# Side-chain substitutions in a nanobody against a CDI immunity protein

The surface covered by this nanobody lay on a CDI immunity protein domain-containing protein, where strands and neighbouring loops formed a patch of small and nonpolar residues, bordered by acidic side chains and an arginine. All structures and binding outcomes below were computed, and none was measured in an experiment.

Target sequence: MTNNIQWLKKIEKKLIENDGGDLYSLLEIMYKEQKMNFLQFLYDASKGIGCSPSEGCGYALDQDRDNPEEFDEVSFMFGDYESSTISPPKFVELMQIISNSYIEAHPKDKDSIEFYMNKLRERYSK

Starting nanobody: QVQLQESGGGLVQAGGSLRLSCAASGNLFGVYEMGWYRQAPGKEREFVAGIRFSGKTKYADSVKGRFTISRDNAKNTVYLQMNSLKPEDTAVYYCAVKKFRFPGDPGKSGYWGQGTQVTVSS

Structure prediction before any mutation:
Amino acid sequence: MTNNIQWLKKIEKKLIENDGGDLYSLLEIMYKEQKMNFLQFLYDASKGIGCSPSEGCGYALDQDRDNPEEFDEVSFMFGDYESSTISPPKFVELMQIISNSYIEAHPKDKDSIEFYMNKLRERYSK
Amino acid sequence: QVQLQESGGGLVQAGGSLRLSCAASGNLFGVYEMGWYRQAPGKEREFVAGIRFSGKTKYADSVKGRFTISRDNAKNTVYLQMNSLKPEDTAVYYCAVKKFRFPGDPGKSGYWGQGTQVTVSS
């Protein structure tokens, strides 16, 4: 296991300053739980699928709802209930920031990351 | 996994008021909305009011200005204050929660109470 969380930690301040604090916290928890796989995380997001990496921690996208068409906000749960939300365009913006840092640390994944980011933009633009 | 207990229904004269309550218990992780639906005889169940845990509310057009939804997070309870009741508000009122579904979670995305009758006489 690696100190490869440095690619994420170096953008912590930028994420927090752009309403990405809960997204950063979710990814940090995934790392601490030894469940960090950013490529899989982005792939699932491009399909509208969130995750729950540990009890009392998770985030949800449109396919995690009974009626995906009513989706209007990306939801974060820390504790029992929905604790915060961000807009889908904001989520895409934050994921691009994170993806850019990930690509710097993992250049062999660049094509896959870019493909999934395009799918994510298609899903949550508008 | 989620149990909903409704109370507060009854018979009331037109123009009167009632307050419905719904207490939620069980596994509430991922619940993002609680609300009320109603079903009159011979009609489909329709949305009445909902509240996000952020505090955002939604109302059906037919009840805006007359009904108010609120929530007490400490008690996991949602309330529907119904004022200026009309005979067309007569229905069985159902409490509902909406819950995110995650892979590996055996629970459902939605849960309903058993319903409470509201009857508004003219």

Numbering runs sequentially along each chain and follows no antibody scheme. In the starting design, which served as the first running best, CDR3 lay across target A60, D64 and M77, CDR1 reached target G56, C57 and R65, and CDR2 formed salt bridges with target D72, E73 and E82.

1. The first candidate carried F102W in CDR3, where the phenylalanine rested against target C51, S52, Y59, A60 and M77. The variant's predicted affinity for the target was maintained, and the running best kept F102. Tryptophan additionally reached target G50, G58 and D64 and hydrogen-bonded to the backbone of target Y59. Meanwhile, binder G30 lost its backbone hydrogen bond to target D80, and binder Y32 left target E82. The larger ring seemed to fit, but losses in CDR1 may have offset its gains.

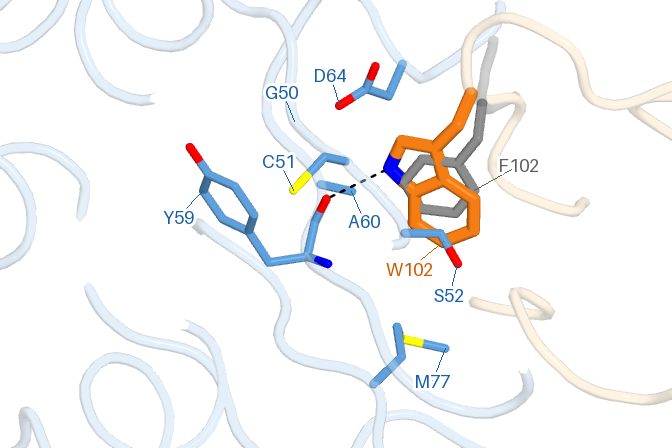
F102W beside target C51, S52, Y59, A60 and M77, with the old side chain in gray, the new one in orange and target residues in blue. Each close-up shows one of several predicted models, with close polar atoms joined by dashes; the discussion ignores those that don't recur across predictions.

2. The substitution F100K changed another CDR3 phenylalanine, which lay against target A60, D64, R65, S75 and M77. Predicted binding suffered greatly, and F100 stayed. The candidate could not be placed reliably on the target, so its contacts were unknown. Lysine probably made a poor substitute for a broad ring here, since burying a charge is costly even with acidic residues nearby.

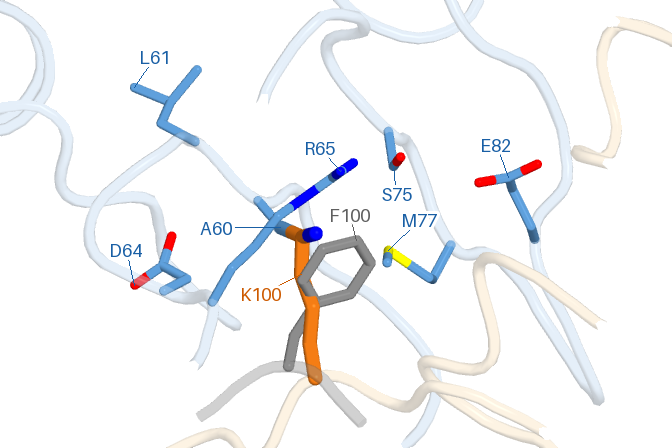
F100K with target A60, D64, R65, S75 and M77.

3. In CDR2, S54G removed a small side chain that only grazed target E82. With S54G in place, the target was predicted to be engaged about as well as by the running best, which retained serine. Glycine made the same marginal contact, while binder S109 stopped packing against target D66. The serine side chain apparently contributed little.

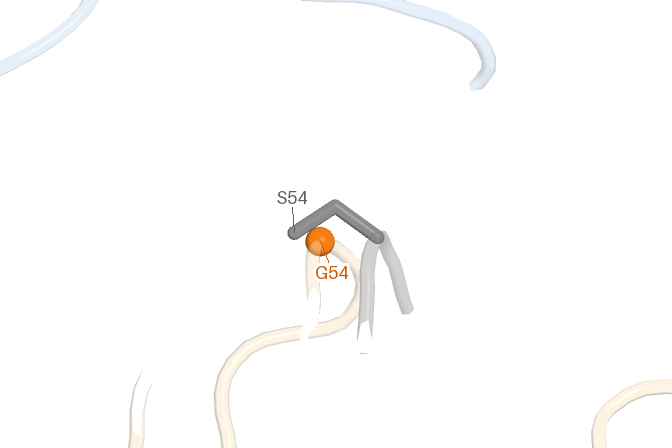
S54G, with no target residue near enough to be drawn.

4. Y32F removed the hydroxyl from a CDR1 tyrosine that hydrogen-bonded to target R65 and leaned on both R65 and target E82. The variant's computed affinity increased, and it became the running best. Phenylalanine kept both packing partners. Elsewhere, binder K56 gained a salt bridge to target D72, binder K98 came near the similarly charged target R65, and binder S109 lost its packing against target D66. The ring seemed to be the useful part, and the hydrogen bond may not have repaid the cost of stripping water from the hydroxyl.

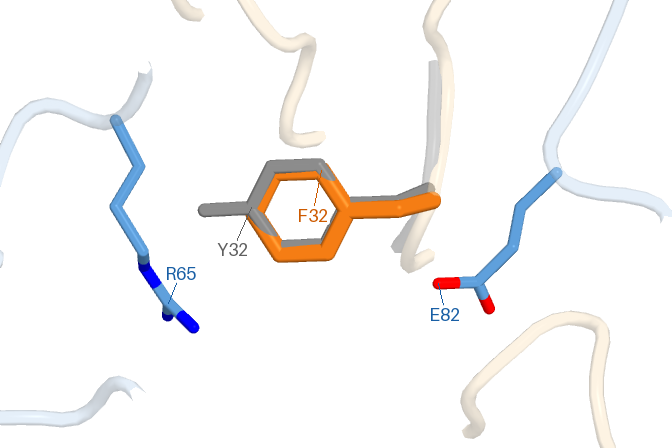
Y32F next to target R65 and E82.

5. R52K exchanged one positive residue for another in CDR2. The arginine, although close to target R65, formed salt bridges with target D72 and E82 and a hydrogen bond with target S75. Modelled binding suffered, so R52 was kept. Lysine remained near R65 but held only the bridge to D72. New contacts from binder F53 to target S83 and from binder R101 to target D66 came with CDR1 losses at target D80 and E82. Arginine's branched tip can reach several partners at once, which probably helped to seat the loops.

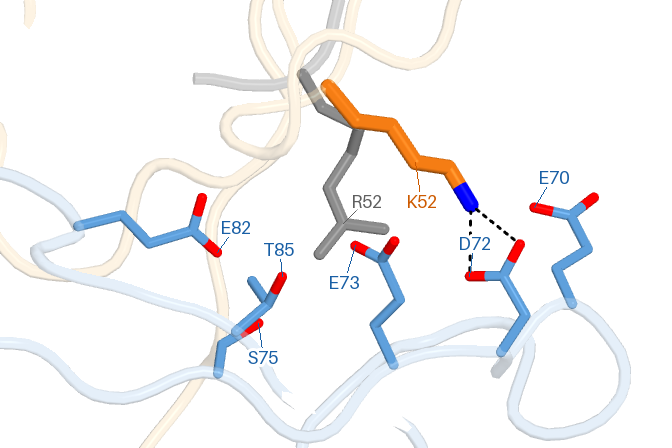
R52K among target E70, D72, E73, S75 and E82.

6. K98R made the opposite exchange in CDR3, where lysine paired with target E70 and sat near target R65. The candidate was predicted to engage the target better than the running best and replaced it, carrying Y32F along. Arginine formed salt bridges with both target D66 and E70, still close to R65, while binder S109 gave up its hydrogen bond to D66. Spanning the two acidic side chains probably outweighed that loss.

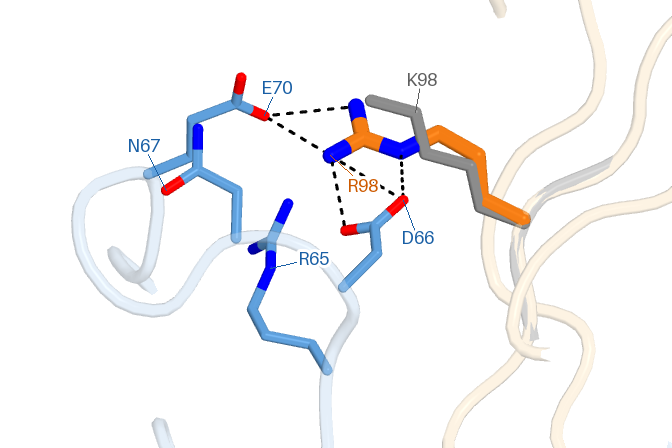
K98R with target R65, D66, N67 and E70.

7. F100L put an aliphatic side chain in place of the CDR3 ring that touched target A60, D64, R65, S75 and M77. The variant's predicted affinity decreased sharply, and it was set aside. Leucine no longer reached D64 or S75, and binder F102 lost contact with target G50 and D64. Taken with F100K, this suggested that the site needed the breadth of an aromatic ring, and that hydrophobicity alone was insufficient.

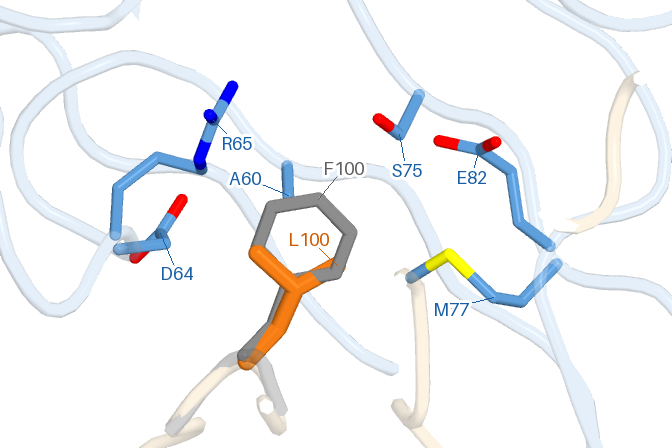
F100L against target A60, D64, R65, S75 and M77.

8. This candidate combined G30F in CDR1 with F100Y and P103R in CDR3. G30 shared a backbone hydrogen bond with target D80, F100 occupied its site around target A60 and S75, and P103 had no consistent partner. Predicted binding improved, and all three substitutions entered the running best. F30 lost the backbone bond but covered target S52, G56, C57 and M77, largely taking over from binder F29, which shifted to target E55. Y100 kept the ring's contacts and added a hydrogen bond to target S75, while R103 made no lasting contact. Both the packing and the new hydrogen bond were plausible contributors, but this comparison could not separate the substitutions.

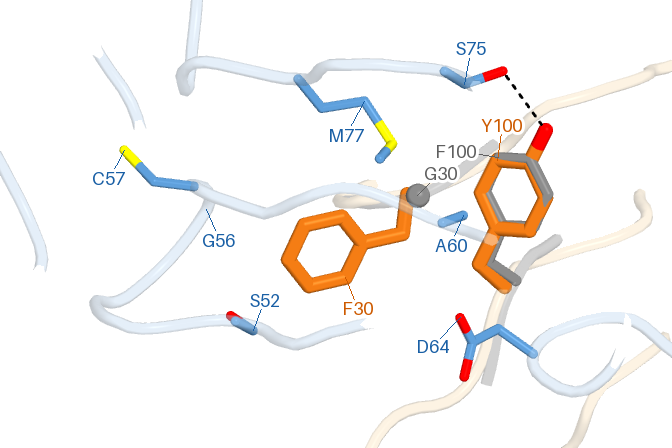
F100Y and G30F with target S52, G56, C57, A60, D64, S75 and M77.

9. F53E introduced a negative charge in CDR2, where phenylalanine rested on target S83. With F53E in place, modelled engagement was far worse than with the running best, which kept F53. No dependable bound arrangement emerged. Lost ring packing or repulsion from the acidic target surface could have been responsible, but there were no contacts to support either explanation.

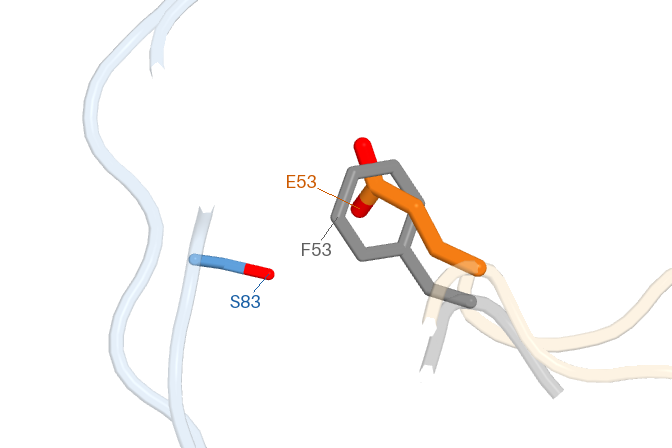
F53E near target S83, with the variant overlaid on the earlier design's pose.

10. F29L in CDR1 was tested together with R101Y and F102L in CDR3. F29 touched target E55, G56 and G79, R101 shared a backbone hydrogen bond with target D64, and F102 now contacted target G50, C51, S52, Y59, A60 and D64. The variant's computed affinity fell steeply, and none of the substitutions was kept. L29 retained only G56, and L102 only S52, A60 and D64, while Y101 preserved the backbone bond. Binder R52 gained polar contacts with target S75 and E82, as did binder N76 with target Y81. Reduced packing was a likely cause, though no single substitution could be blamed.

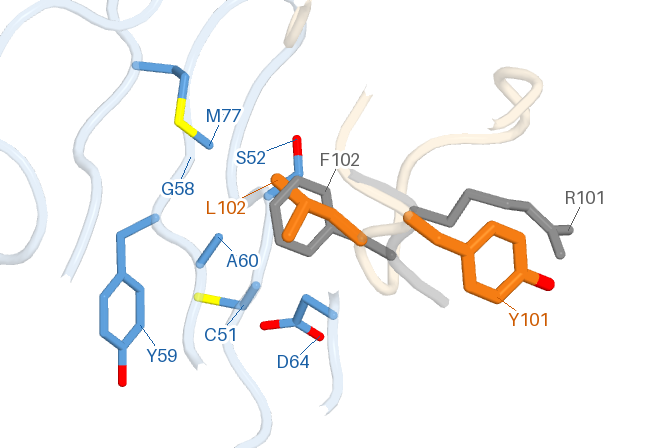
F102L and R101Y beside target C51, S52, Y59, A60 and D64.

11. F32N placed a small polar amide in CDR1, where the ring lay against target R65. Predicted binding suffered badly, and F32 remained. Asparagine scarcely reached R65, and binder E33 came close to target E70, another negative charge. Binder R52 gained a hydrogen bond to the backbone of E70, and binder S109 packed against target D66. Since tyrosine and phenylalanine had both covered R65, a flat ring against that arginine appeared to be what mattered.

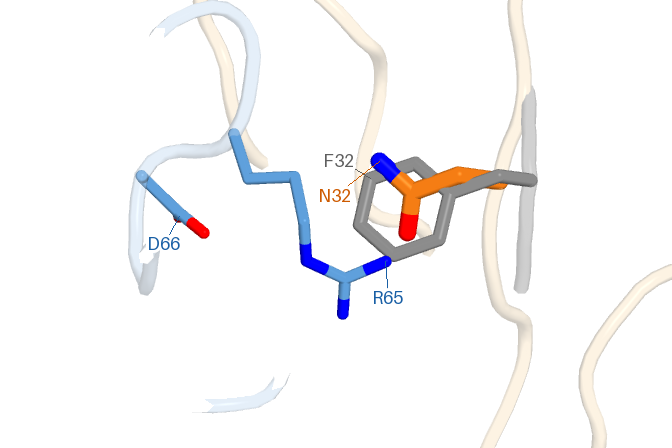
F32N next to target R65 and D66.

12. F102Y added a hydroxyl to the CDR3 ring seated among target G50, C51, S52, Y59, A60 and D64. The candidate was predicted to engage the target far less well than the running best and was dropped. Tyrosine kept only S52. CDR1 also rearranged, with binder F30 moving from target S52 and G56 to G58 and Y59, and binder F29 from target E55 to M77. Tryptophan had been tolerated in the starting design, so bulk alone was an unlikely cause. More plausibly, the site could not accommodate a polar group at the ring's tip.

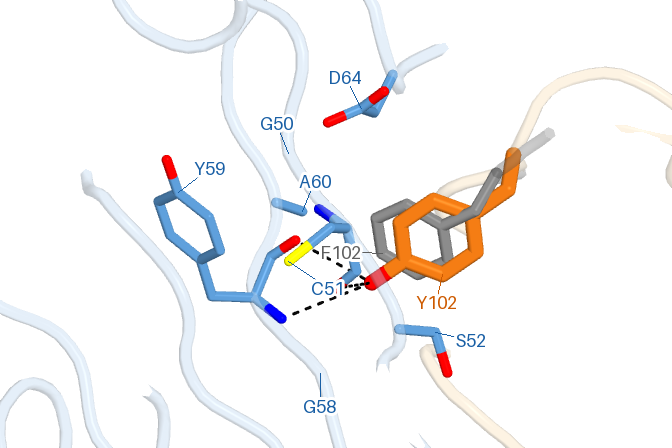
F102Y among target G50, C51, S52, Y59, A60 and D64.

13. F30G restored the original CDR1 glycine, removing the ring that covered target S52, G56, C57 and M77. The variant's expected affinity was maintained, and the running best kept F30. Glycine only brushed target M77 and Y81, but binder F29 left target E55 and returned to C57 and M77. Either phenylalanine could apparently cover this patch. The gain in candidate 8 therefore probably owed more to F100Y or P103R, with the contacts pointing toward F100Y, although those two were never separated.

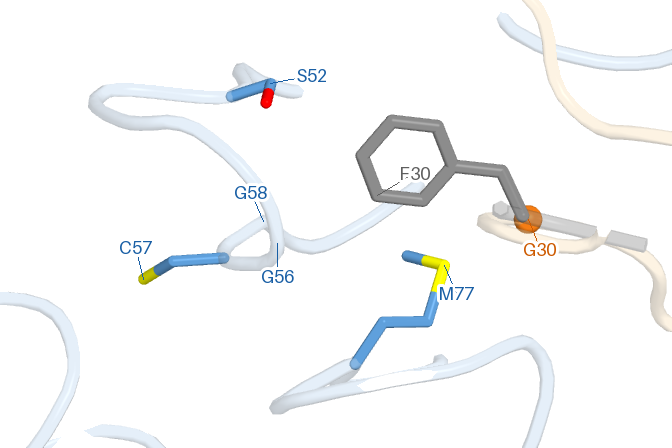
F30G with target S52, G56, C57, G58 and M77.

14. F30V replaced the same ring, over target S52, G56, C57 and M77, with a short branched side chain. Computed binding suffered severely, and F30 again stayed. Valine touched only M77, binder F29 moved from target E55 to C57 and M77, and binder R52 gained a salt bridge to target E82. These contacts did not explain the result, since glycine had lost more packing without penalty. Valine branches close to the backbone and may have disfavored the loop's bound shape.

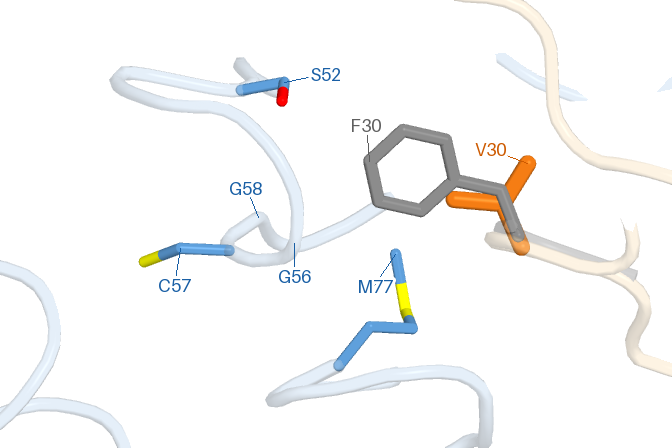
F30V with target S52, G56, C57, G58 and M77.

15. This candidate joined F53G in CDR2 to K99V and F102M in CDR3. F53 lay on target S83, K99 made only a glancing contact with target D64, and F102 filled its site around target Y59 and A60. With these substitutions in place, predicted engagement was far worse than with the running best, which stood unchanged. G53 merely skimmed target E82, V99 remained marginal, and M102 held only target C51, A60 and D64. Binder F30 also lost target G56 and C57 as binder F29 shifted toward C57 and M77. Removing two rings probably cost packing, but the individual effects were unresolved.

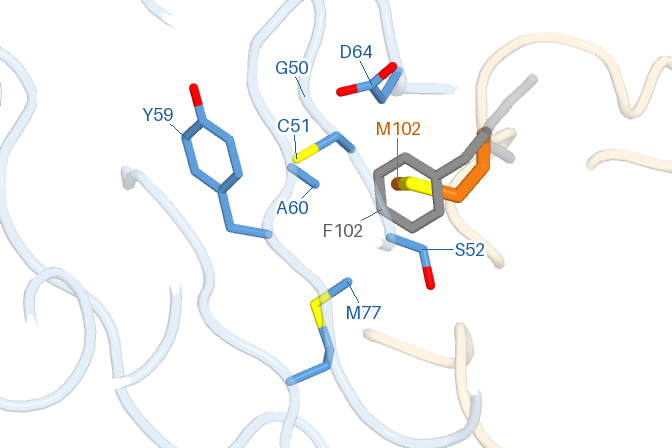
F102M beside target G50, C51, S52, Y59, A60 and D64.

16. F102V shortened the CDR3 side chain that contacted target G50, C51, S52, Y59, A60 and D64. The variant's predicted affinity decreased greatly, and F102 was retained. Valine kept C51, A60 and D64 but fell short of the rest. Binder F30 slid from target S52 and G56 toward G58, and binder F29 moved onto target C57 and M77. Valine was probably too small to fill the site, consistent with the reduced contacts of leucine and methionine in the combined candidates.

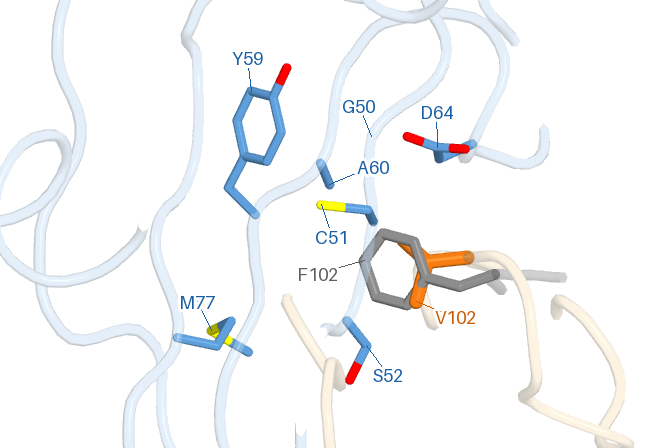
F102V among target G50, C51, S52, Y59, A60 and D64.

The best design overall was candidate 8, carrying G30F, Y32F, K98R, F100Y and P103R. It was predicted to bind far better than the starting nanobody, with moderate confidence in the modelled interface.

Final nanobody: QVQLQESGGGLVQAGGSLRLSCAASGNLFFVFEMGWYRQAPGKEREFVAGIRFSGKTKYADSVKGRFTISRDNAKNTVYLQMNSLKPEDTAVYYCAVRKYRFRGDPGKSGYWGQGTQVTVSS

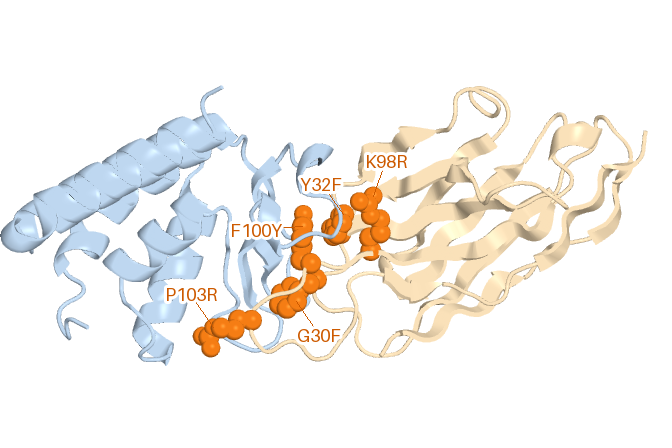
The final complex, with the target in pale blue, the binder in pale orange and side chains that differ from the start as orange spheres.

For this target, the predictions favored a core of aromatic binder residues. Position 100 suited a ring over target A60 and M77, with tyrosine also able to hydrogen-bond to target S75. Position 102 suited phenylalanine against target C51, S52 and Y59, and tolerated tryptophan in the starting design. Position 32 did best with phenylalanine against target R65, while a ring at either 29 or 30 could cover target C57 and M77. Along the acidic border, arginine was favored over lysine at binder positions 52 and 98, where it finally paired with target D72 and E73, and with target D66 and E70, respectively.

The predictions argued against lysine or leucine at binder position 100, tyrosine or valine at 102, asparagine at 32, valine at 30 and glutamate in place of F53. They favored keeping the interface rings broad, placing a hydroxyl only where the site could accommodate it, and meeting neighbouring acidic residues with arginine.